The binder covered a largely helical surface of arsenate reductase from Actinomycetes. Valine, alanine, leucine and phenylalanine side chains formed a nonpolar patch there, bordered by charged residues and by loops containing proline, cysteine and serine.

Target sequence: MATDATPPWGPESCSLPTGEQPARVAEFDRLFADSVLRSARLSATRLDLVLPSAAEATARDLADREAGCCSFFTFDFAGAGTDVVMSISVPQAQVEVLDALTDRVDAVLAGRAPS

Starting sequence of the 88-residue helical minibinder: SLAEFAAEMDRKLQILMRLARELYEQIKAAPRVESDTFMIFSIIALAGVTIAERLAARLSGEERRYYLQAARELQEMIAWVEKKKNNQ

The two are predicted to dock like this:
């Protein structure tokens, strides 16, 4: 409990309707479930996701909407043959959020295997 | 091993539950639910539900019941926060 610093962020130019915020989290989960081929946590502040090129448009749309609503995510895309790498970065202050997202991705990938 | 897997997942779950509870209390105390706070809470709480359910699926008896209850607690917090955000 000693680490409960007041969050420094506030609403910026976020234009999402109030009722769509839970749908936004589900969109991450759907992208992960449908498309992520593998993940790599390259550092405490960076997570790379390998997607098929067919998923790039959906991933870019999600990234653009998240960048408009959340002040702490940075997204980057790089081609890799028939795949694309989506890089998700956060500042040091948000490492725990990226940890949670990484855990969610790992759980999705593990859930594809029976048993 | 199963024991090592379970110990690692339990450690992650305990961190996620602590963070989710802290955010939950902040959200309850605030007059409005801020967009970034809602997103951070949702990511953390949903990761906790997933890990708790995975642990429960691989365990039995009292350990299984403990992790099912952890998942239920997180889901109840999620539902409450969503209701507050939708009503503001």
């Amino acid at each position: 409990m000693a680490t409960d610093a007041t969050p420094p962020w506030g609403p910026e130019s976020c234009s999402l309707p109030t009722g769509e915020q839970p749908a936004r989290v589900a969109e991450f989960d759907r992208l992960f479930a449908d498309s992520v081929l593998r993940s790599a946590r390259l550092s405490a502040t960076r997570l790379d996701l390998v997607l098929p090129s067919a998923a790039e448009a959906t991933a870019r749309d999600l990234a653009d909407r998240e960048a408009g609503c959340c002040s702490f995510f940075t997204f980057d895309f790089a081609g890799a043959g028939t795949d694309v790498v989506m890089s998700i970065s956060v500042p040091q202050a948000q490492v725990e959020v990226l940890d949670a997202l990484t855990d969610r991705v790992d759980a999705v990938l593990a859930g594809r295997a029976p048993s | 091993s199963l024991a090592e897997f379970a110990a690692e997942m339990d450690r992650k779950l305990q961190i996620l539950m602590r963070l989710a509870r802290e955010l939950y209390e902040q959200i309850k105390a605030a007059p409005r639910v801020e967009s970034d706070t809602f997103m951070i809470f949702s990511i953390i709480a949903l990761a906790g539900v997933t890990i708790a359910e995975r642990l429960a699926a691989r365990l039995s008896g009292e350990e299984r019941r403990y992790y099912l209850q952890a998942a239920r607690e997180l889901q109840e917090m999620i539902a409450w926060v969503e209701k507050k955000k939708n009503n503001q």

All structures and changes in binding described here were computed, not measured. Each round compared one substitution with the baseline, the best design up to that point.

In round 1, the binder carrying S35N was predicted to bind more favorably than the starting design. Ser35, in binder helix 2, had grazed target Cys14 and Cys69, whereas asparagine grazed only Cys69. These faint contacts did not explain the gain. S35N entered the baseline.

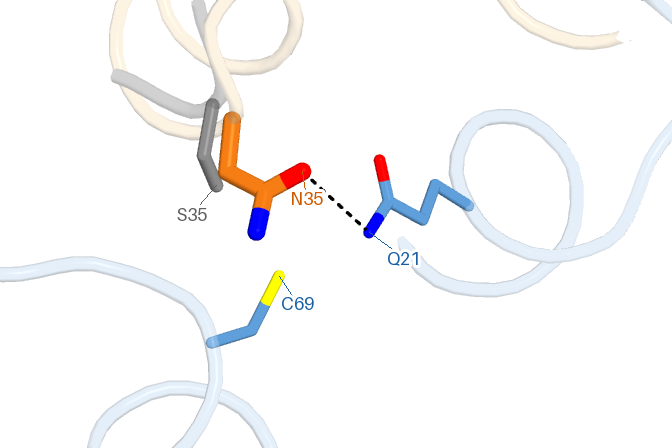
S35N near target Gln21 and Cys69, with the old binder laid onto the new pose, the old side chain gray, the new one orange and target residues blue. Dashes in these pictures mark polar contacts in a single prediction; some don't hold up in repeat predictions, and the text doesn't count them.

As a result of I43M in round 2, predicted affinity fell sharply. Ile43, in binder helix 2, had nestled against target Phe73, Val97 and Leu101, and the variant could not be placed reliably. This nonpolar cluster probably suited a compact, branched side chain better than a longer, flexible one. Ile43 was retained.

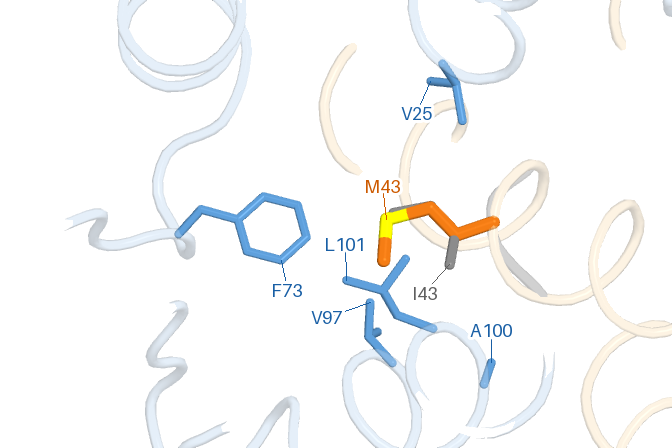
I43M overlaid on the earlier pose, among target Val25, Phe73, Val97, Ala100 and Leu101.

Variant I40A, in round 3, had a much lower computed affinity than the baseline and was set aside. Binder Ile40, also in helix 2, had rested against target Phe72 and Val97. Alanine gave no dependable binding arrangement, suggesting that this baseline relied on the larger hydrophobic contact.

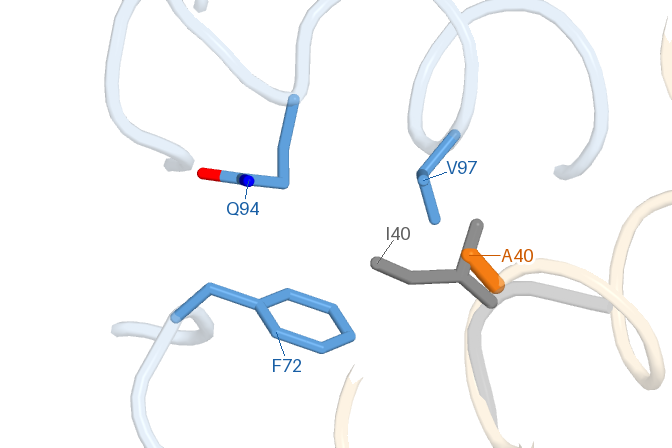
I40A overlaid on the earlier pose, beside target Phe72, Gln94 and Val97.

With F38Y in round 4, modelled binding weakened greatly. Phe38 of binder helix 2 had lain against target Pro22, a common pairing of aromatic and proline rings. The variant's placement was uncertain, perhaps because the added hydroxyl was hard to accommodate in this pose. Phenylalanine stayed.

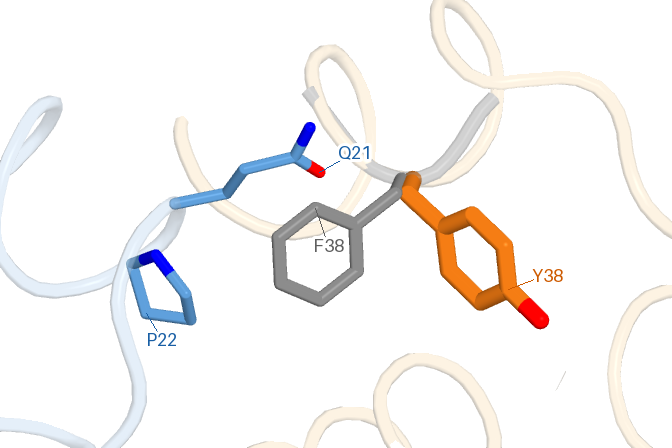
F38Y overlaid on the earlier pose, near target Gln21 and Pro22.

In round 5, the binder carrying R54H was predicted to bind far less favorably than the baseline. Arg54, in binder helix 2, had only brushed target Ala107, Val108 and Gly111, yet histidine left no convincing pose. Such marginal contacts did not account for the loss. Arginine was kept.

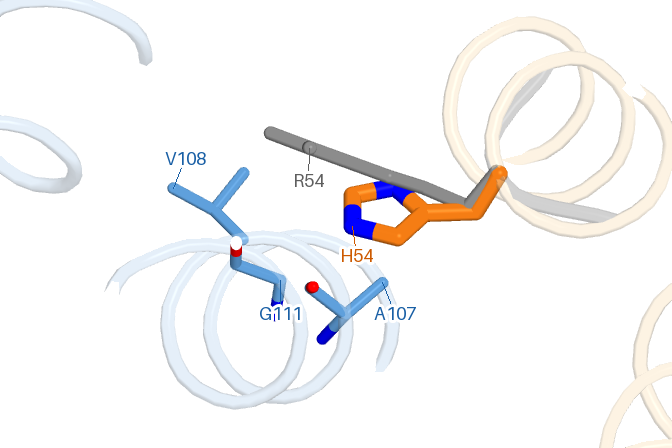
R54H overlaid on the earlier pose, near target Ala107, Val108 and Gly111.

As a result of L16Y in round 6, predicted affinity rose substantially. Leu16 of binder helix 1 had made a nonpolar contact with target Ala100. Tyrosine preserved it, reached target Asp103, and formed hydrogen bonds with that residue and with the target backbone at Asp99 and Ala100. A ring tipped with a hydroxyl can both cover a small side chain and engage the polar groups around it, which probably explained the gain.

The pose also shifted, separating binder Ile44 from target Ala100 and binder Thr50 from target Arg104. The baseline became S35N+L16Y.

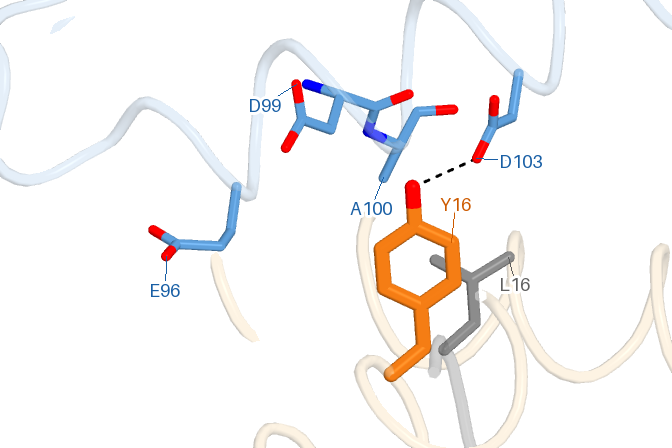
L16Y beside target Glu96, Asp99, Ala100 and Asp103.

Variant R54E, in round 7, had a computed affinity similar to the baseline's and was not adopted. Binder Arg54 now skimmed target Ala107 and Ala110, while glutamate made no lasting contact. Tolerance of a reversed charge suggested that the position mattered little in this pose, although it left the earlier histidine result unexplained.

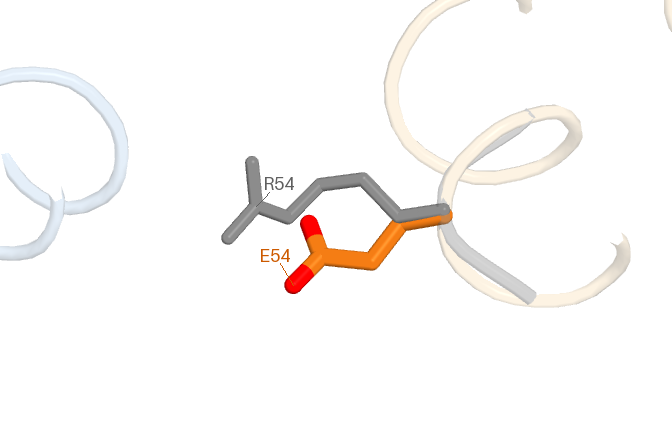
R54E with the old binder laid onto the new pose and no target residue close enough to draw.

With F38Y tried again in round 8, predicted binding held steady. Binder Phe38 now only grazed target Pro22, and tyrosine found no consistent partner. The shift that accompanied L16Y may have relaxed the demands on this ring, making a previously damaging substitution tolerable. The baseline was unchanged.

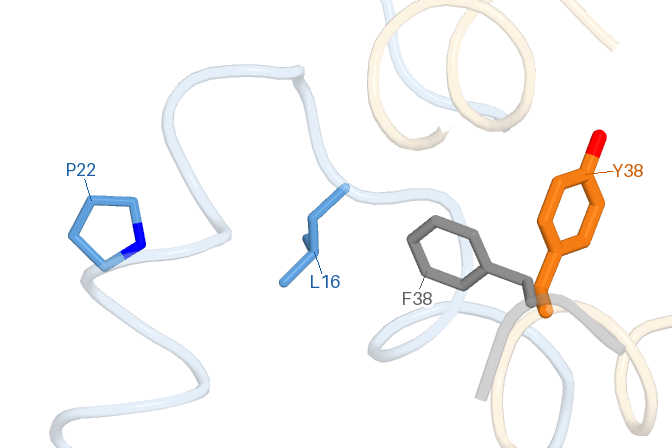
F38Y near target Leu16 and Pro22.

In round 9, the binder carrying Q75Y was computed to bind comparably to the baseline. Gln75, in binder helix 3, had no persistent target contact. Tyrosine reached target Leu16, and binder Phe38 settled against target Pro22, but this extra packing brought no evident benefit and Gln75 remained.

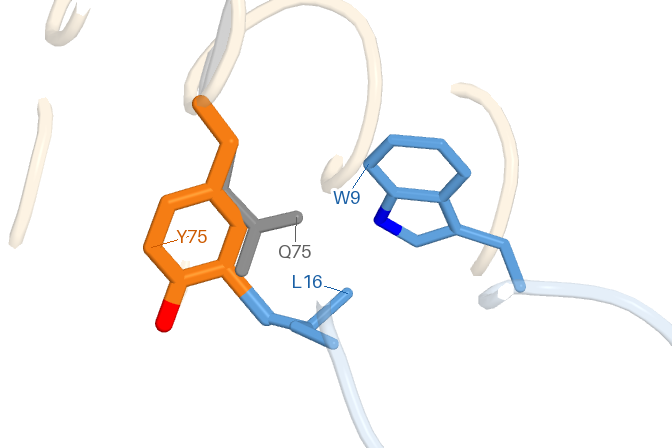
Q75Y near target Trp9 and Leu16, with the old binder laid onto the new pose.

After E82F in round 10, predicted affinity stayed about level. Glu82 of binder helix 3 had leaned on target Pro22, and phenylalanine contacted both Pro17 and Pro22. Although aromatic rings suit proline, covering more of this target loop appeared to add little. The substitution was not kept.

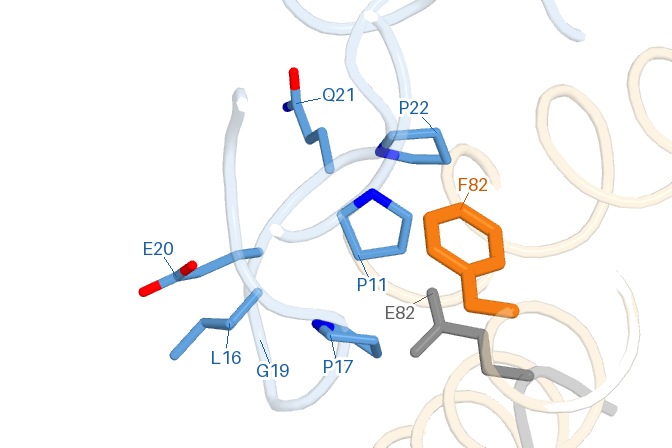
E82F beside the target loop that includes Leu16, Pro17, Gln21 and Pro22.

Variant I44R, in round 11, had a far lower modelled affinity and was discarded. Ile44 of binder helix 2 had packed against target Val97, whereas arginine lay against target Glu96 and formed a salt bridge. The ion pair probably could not repay the lost hydrophobic contact and the cost of bringing a charge beside the nonpolar patch.

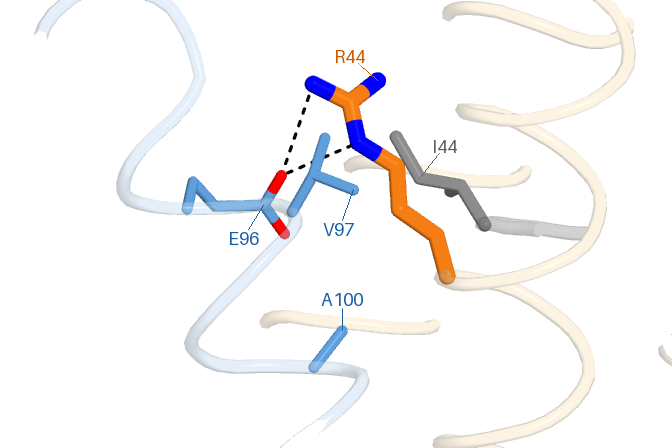
I44R beside target Glu96, Val97 and Ala100.

With A47R in round 12, predicted binding weakened severely. Ala47, in binder helix 2, had sat against target Ala100, and the arginine variant had no reliable pose. Facing alanines let helices approach closely, so there was probably no room for a long, charged side chain. Ala47 was retained.

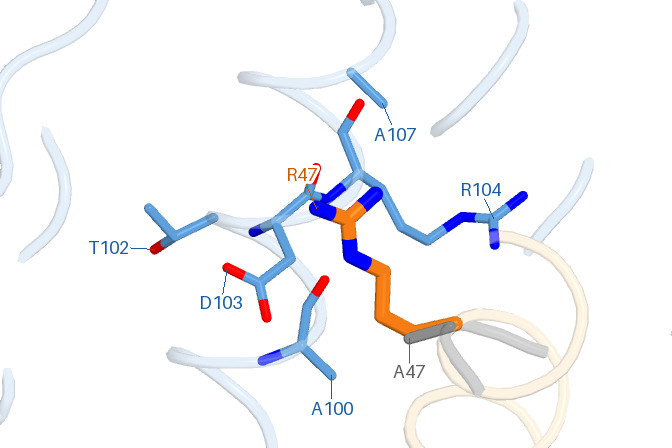
A47R overlaid on the earlier pose, near target Ala100, Asp103, Arg104 and Ala107.

In round 13, I40A was tried again, and the binder carrying it was predicted to bind more favorably than the baseline. Binder Ile40 had contacted target Phe72 and Val97. Alanine kept only Phe72, and binder Met39 lost its own contact with that ring.

Reduced contact did not itself explain the gain. However, the baselines of rounds 3 and 13 differed only by L16Y, so the reversal depended on that substitution. With binder Tyr16 anchoring a shifted pose, a smaller residue may have let helix 2 sit more comfortably. I40A was carried forward.

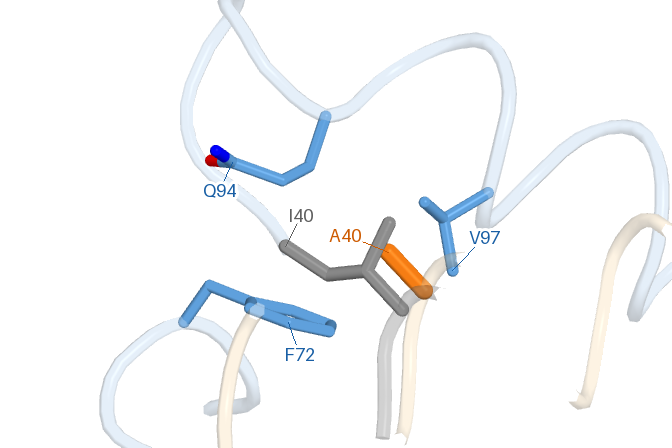
I40A beside target Phe72, Gln94 and Val97.

Following K85Y in round 14, computed affinity held. Lys85 of binder helix 3 had no stable partner in this baseline, and tyrosine merely brushed target Cys14, Ser15 and Arg24. Binder Met39 regained target Phe72 while binder Asn86 lost target Thr18, changes that may have offset each other. Lysine stayed.

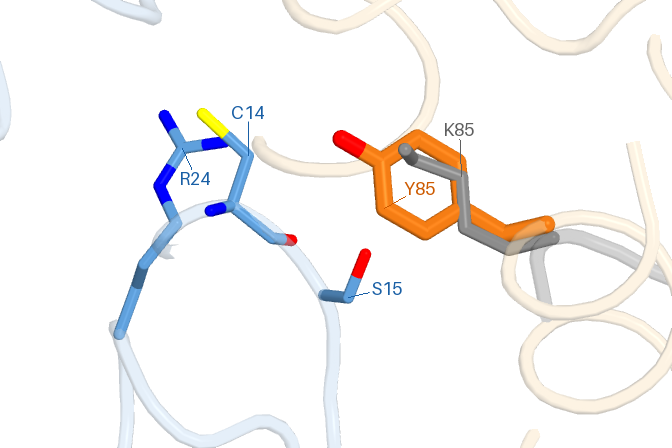
K85Y near target Cys14, Ser15 and Arg24.

Variant L19H, in round 15, had a predicted affinity close to the baseline's and was not retained. Leu19 of binder helix 1 had rested on target Glu96, and histidine added a hydrogen bond to that contact. Binder Met39 recovered target Phe72, but binder Phe38 left target Leu16. The new bond may have done little more than replace one with water.

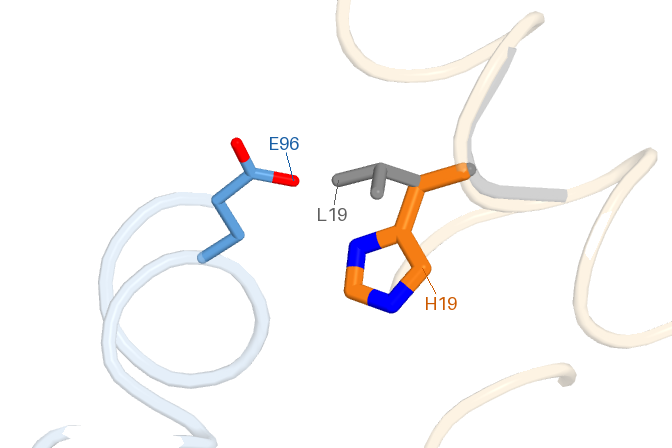
L19H beside target Glu96, with the old binder laid onto the new pose.

With D36Y in round 16, modelled binding was essentially unchanged. Asp36 of binder helix 2 had hydrogen-bonded to the side chain and backbone of target Ser71 while packing against Ser71 and Phe72. Tyrosine kept only the Phe72 contact, and the pose shifted. Binder Asn35, Ile43 and Leu46 gained packing against target Pro22, Val25 and Arg104, respectively, while binder Phe38 and Asn86 lost target Leu16 and Thr18. The new packing may have compensated for the missing hydrogen bonds. Asp36 remained.

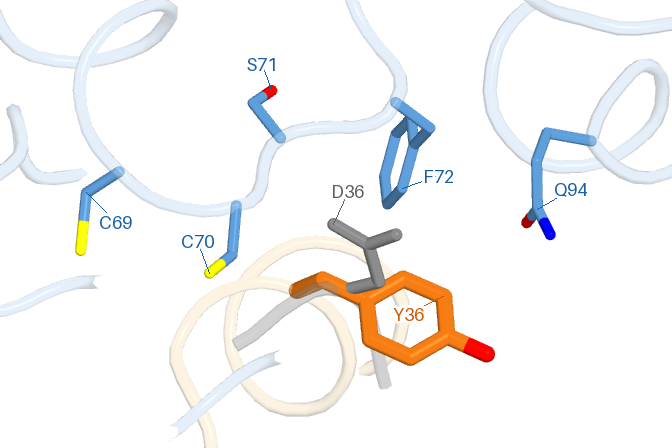
D36Y near target Cys69, Cys70, Ser71, Phe72 and Gln94.

In round 17, the binder carrying W80Y was predicted to bind about as well as the baseline. Neither aromatic residue at this helix 3 position engaged the target consistently, which fitted the neutral result, although binder Asn86 lost touch with target Thr18. Tryptophan was kept.

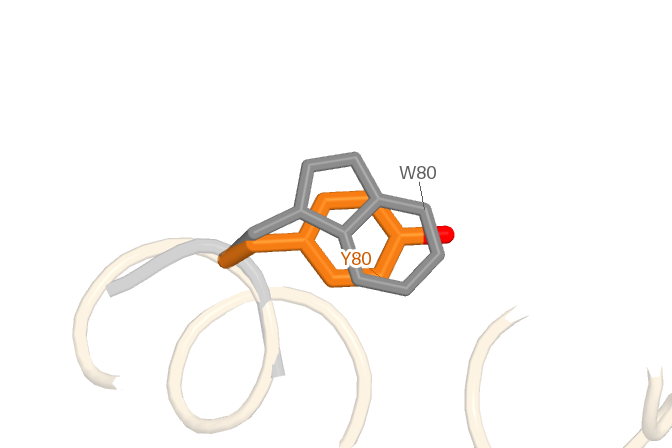
W80Y, with no target residue near enough to be shown.

After E82H in round 18, computed affinity remained similar. Binder Glu82 now only skirted the target loop from Gly19 to Pro22, and histidine grazed Gln21 alone. Together with E82F, this suggested a permissive position at the rim of the interface. The baseline stood.

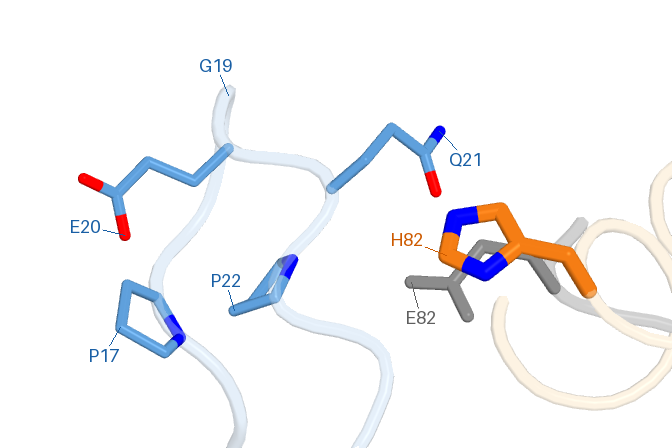
E82H near target Pro17, Gly19, Glu20, Gln21 and Pro22.

Variant D36L, in round 19, had a much lower predicted affinity and was rejected. Leucine lay against target Cys70, Ser71 and Phe72 but could not reproduce the hydrogen bonds of binder Asp36. As with D36Y, binder Leu46 gained packing against target Arg104, while binder Phe38 and Asn86 lost target Leu16 and Thr18. Because tyrosine had given up the same bonds without penalty, their loss was not a sufficient explanation. Leucine perhaps lacked the compensation supplied by an aromatic ring and a shifted pose.

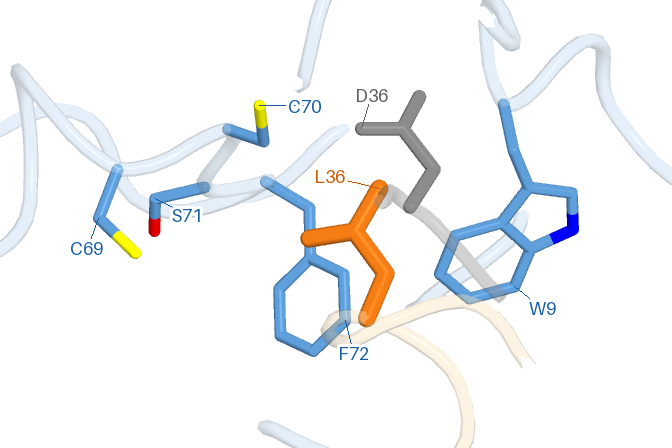
D36L near target Trp9, Cys69, Cys70, Ser71 and Phe72.

The best design of the series was L16Y+S35N+I40A. It was predicted to bind far better than the starting design, and its interface was modelled with confidence.

Final sequence: SLAEFAAEMDRKLQIYMRLARELYEQIKAAPRVENDTFMAFSIIALAGVTIAERLAARLSGEERRYYLQAARELQEMIAWVEKKKNNQ

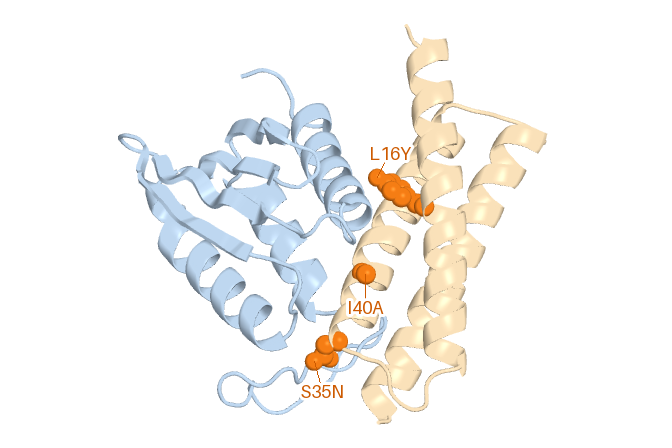
The whole final complex, with the target pale blue, the binder pale orange and the side chains of L16Y+S35N+I40A as orange spheres.

Overall, the predictions favored a binder that laid compact nonpolar side chains from helix 2 across the target's hydrophobic patch. Binder Ile43 met target Phe73, Val97, Ala100 and Leu101, binder Ile44 covered target Val97, and binder Ala47 fitted against target Ala100. On helix 1, they favored Tyr16, hydrogen-bonded to target Asp103 and the nearby backbone, alongside a salt bridge from binder Lys12 that was never varied. Alanine was preferred at binder position 40 only once Tyr16 was present. Asparagine was preferred to serine at position 35, and binder Asp36 provided a polar partner for target Ser71, although tyrosine was tolerated there.

The substitutions to avoid in the binder, according to the predictions, were methionine at 43, arginine at 44 or 47 and leucine at 36, as well as F38Y and R54H in the design lacking Tyr16. Added aromatic contacts from helix 3 brought no predicted gain. This surface appeared to reward a close nonpolar fit with well-placed hydrogen bonds beside it more than a wider area of contact.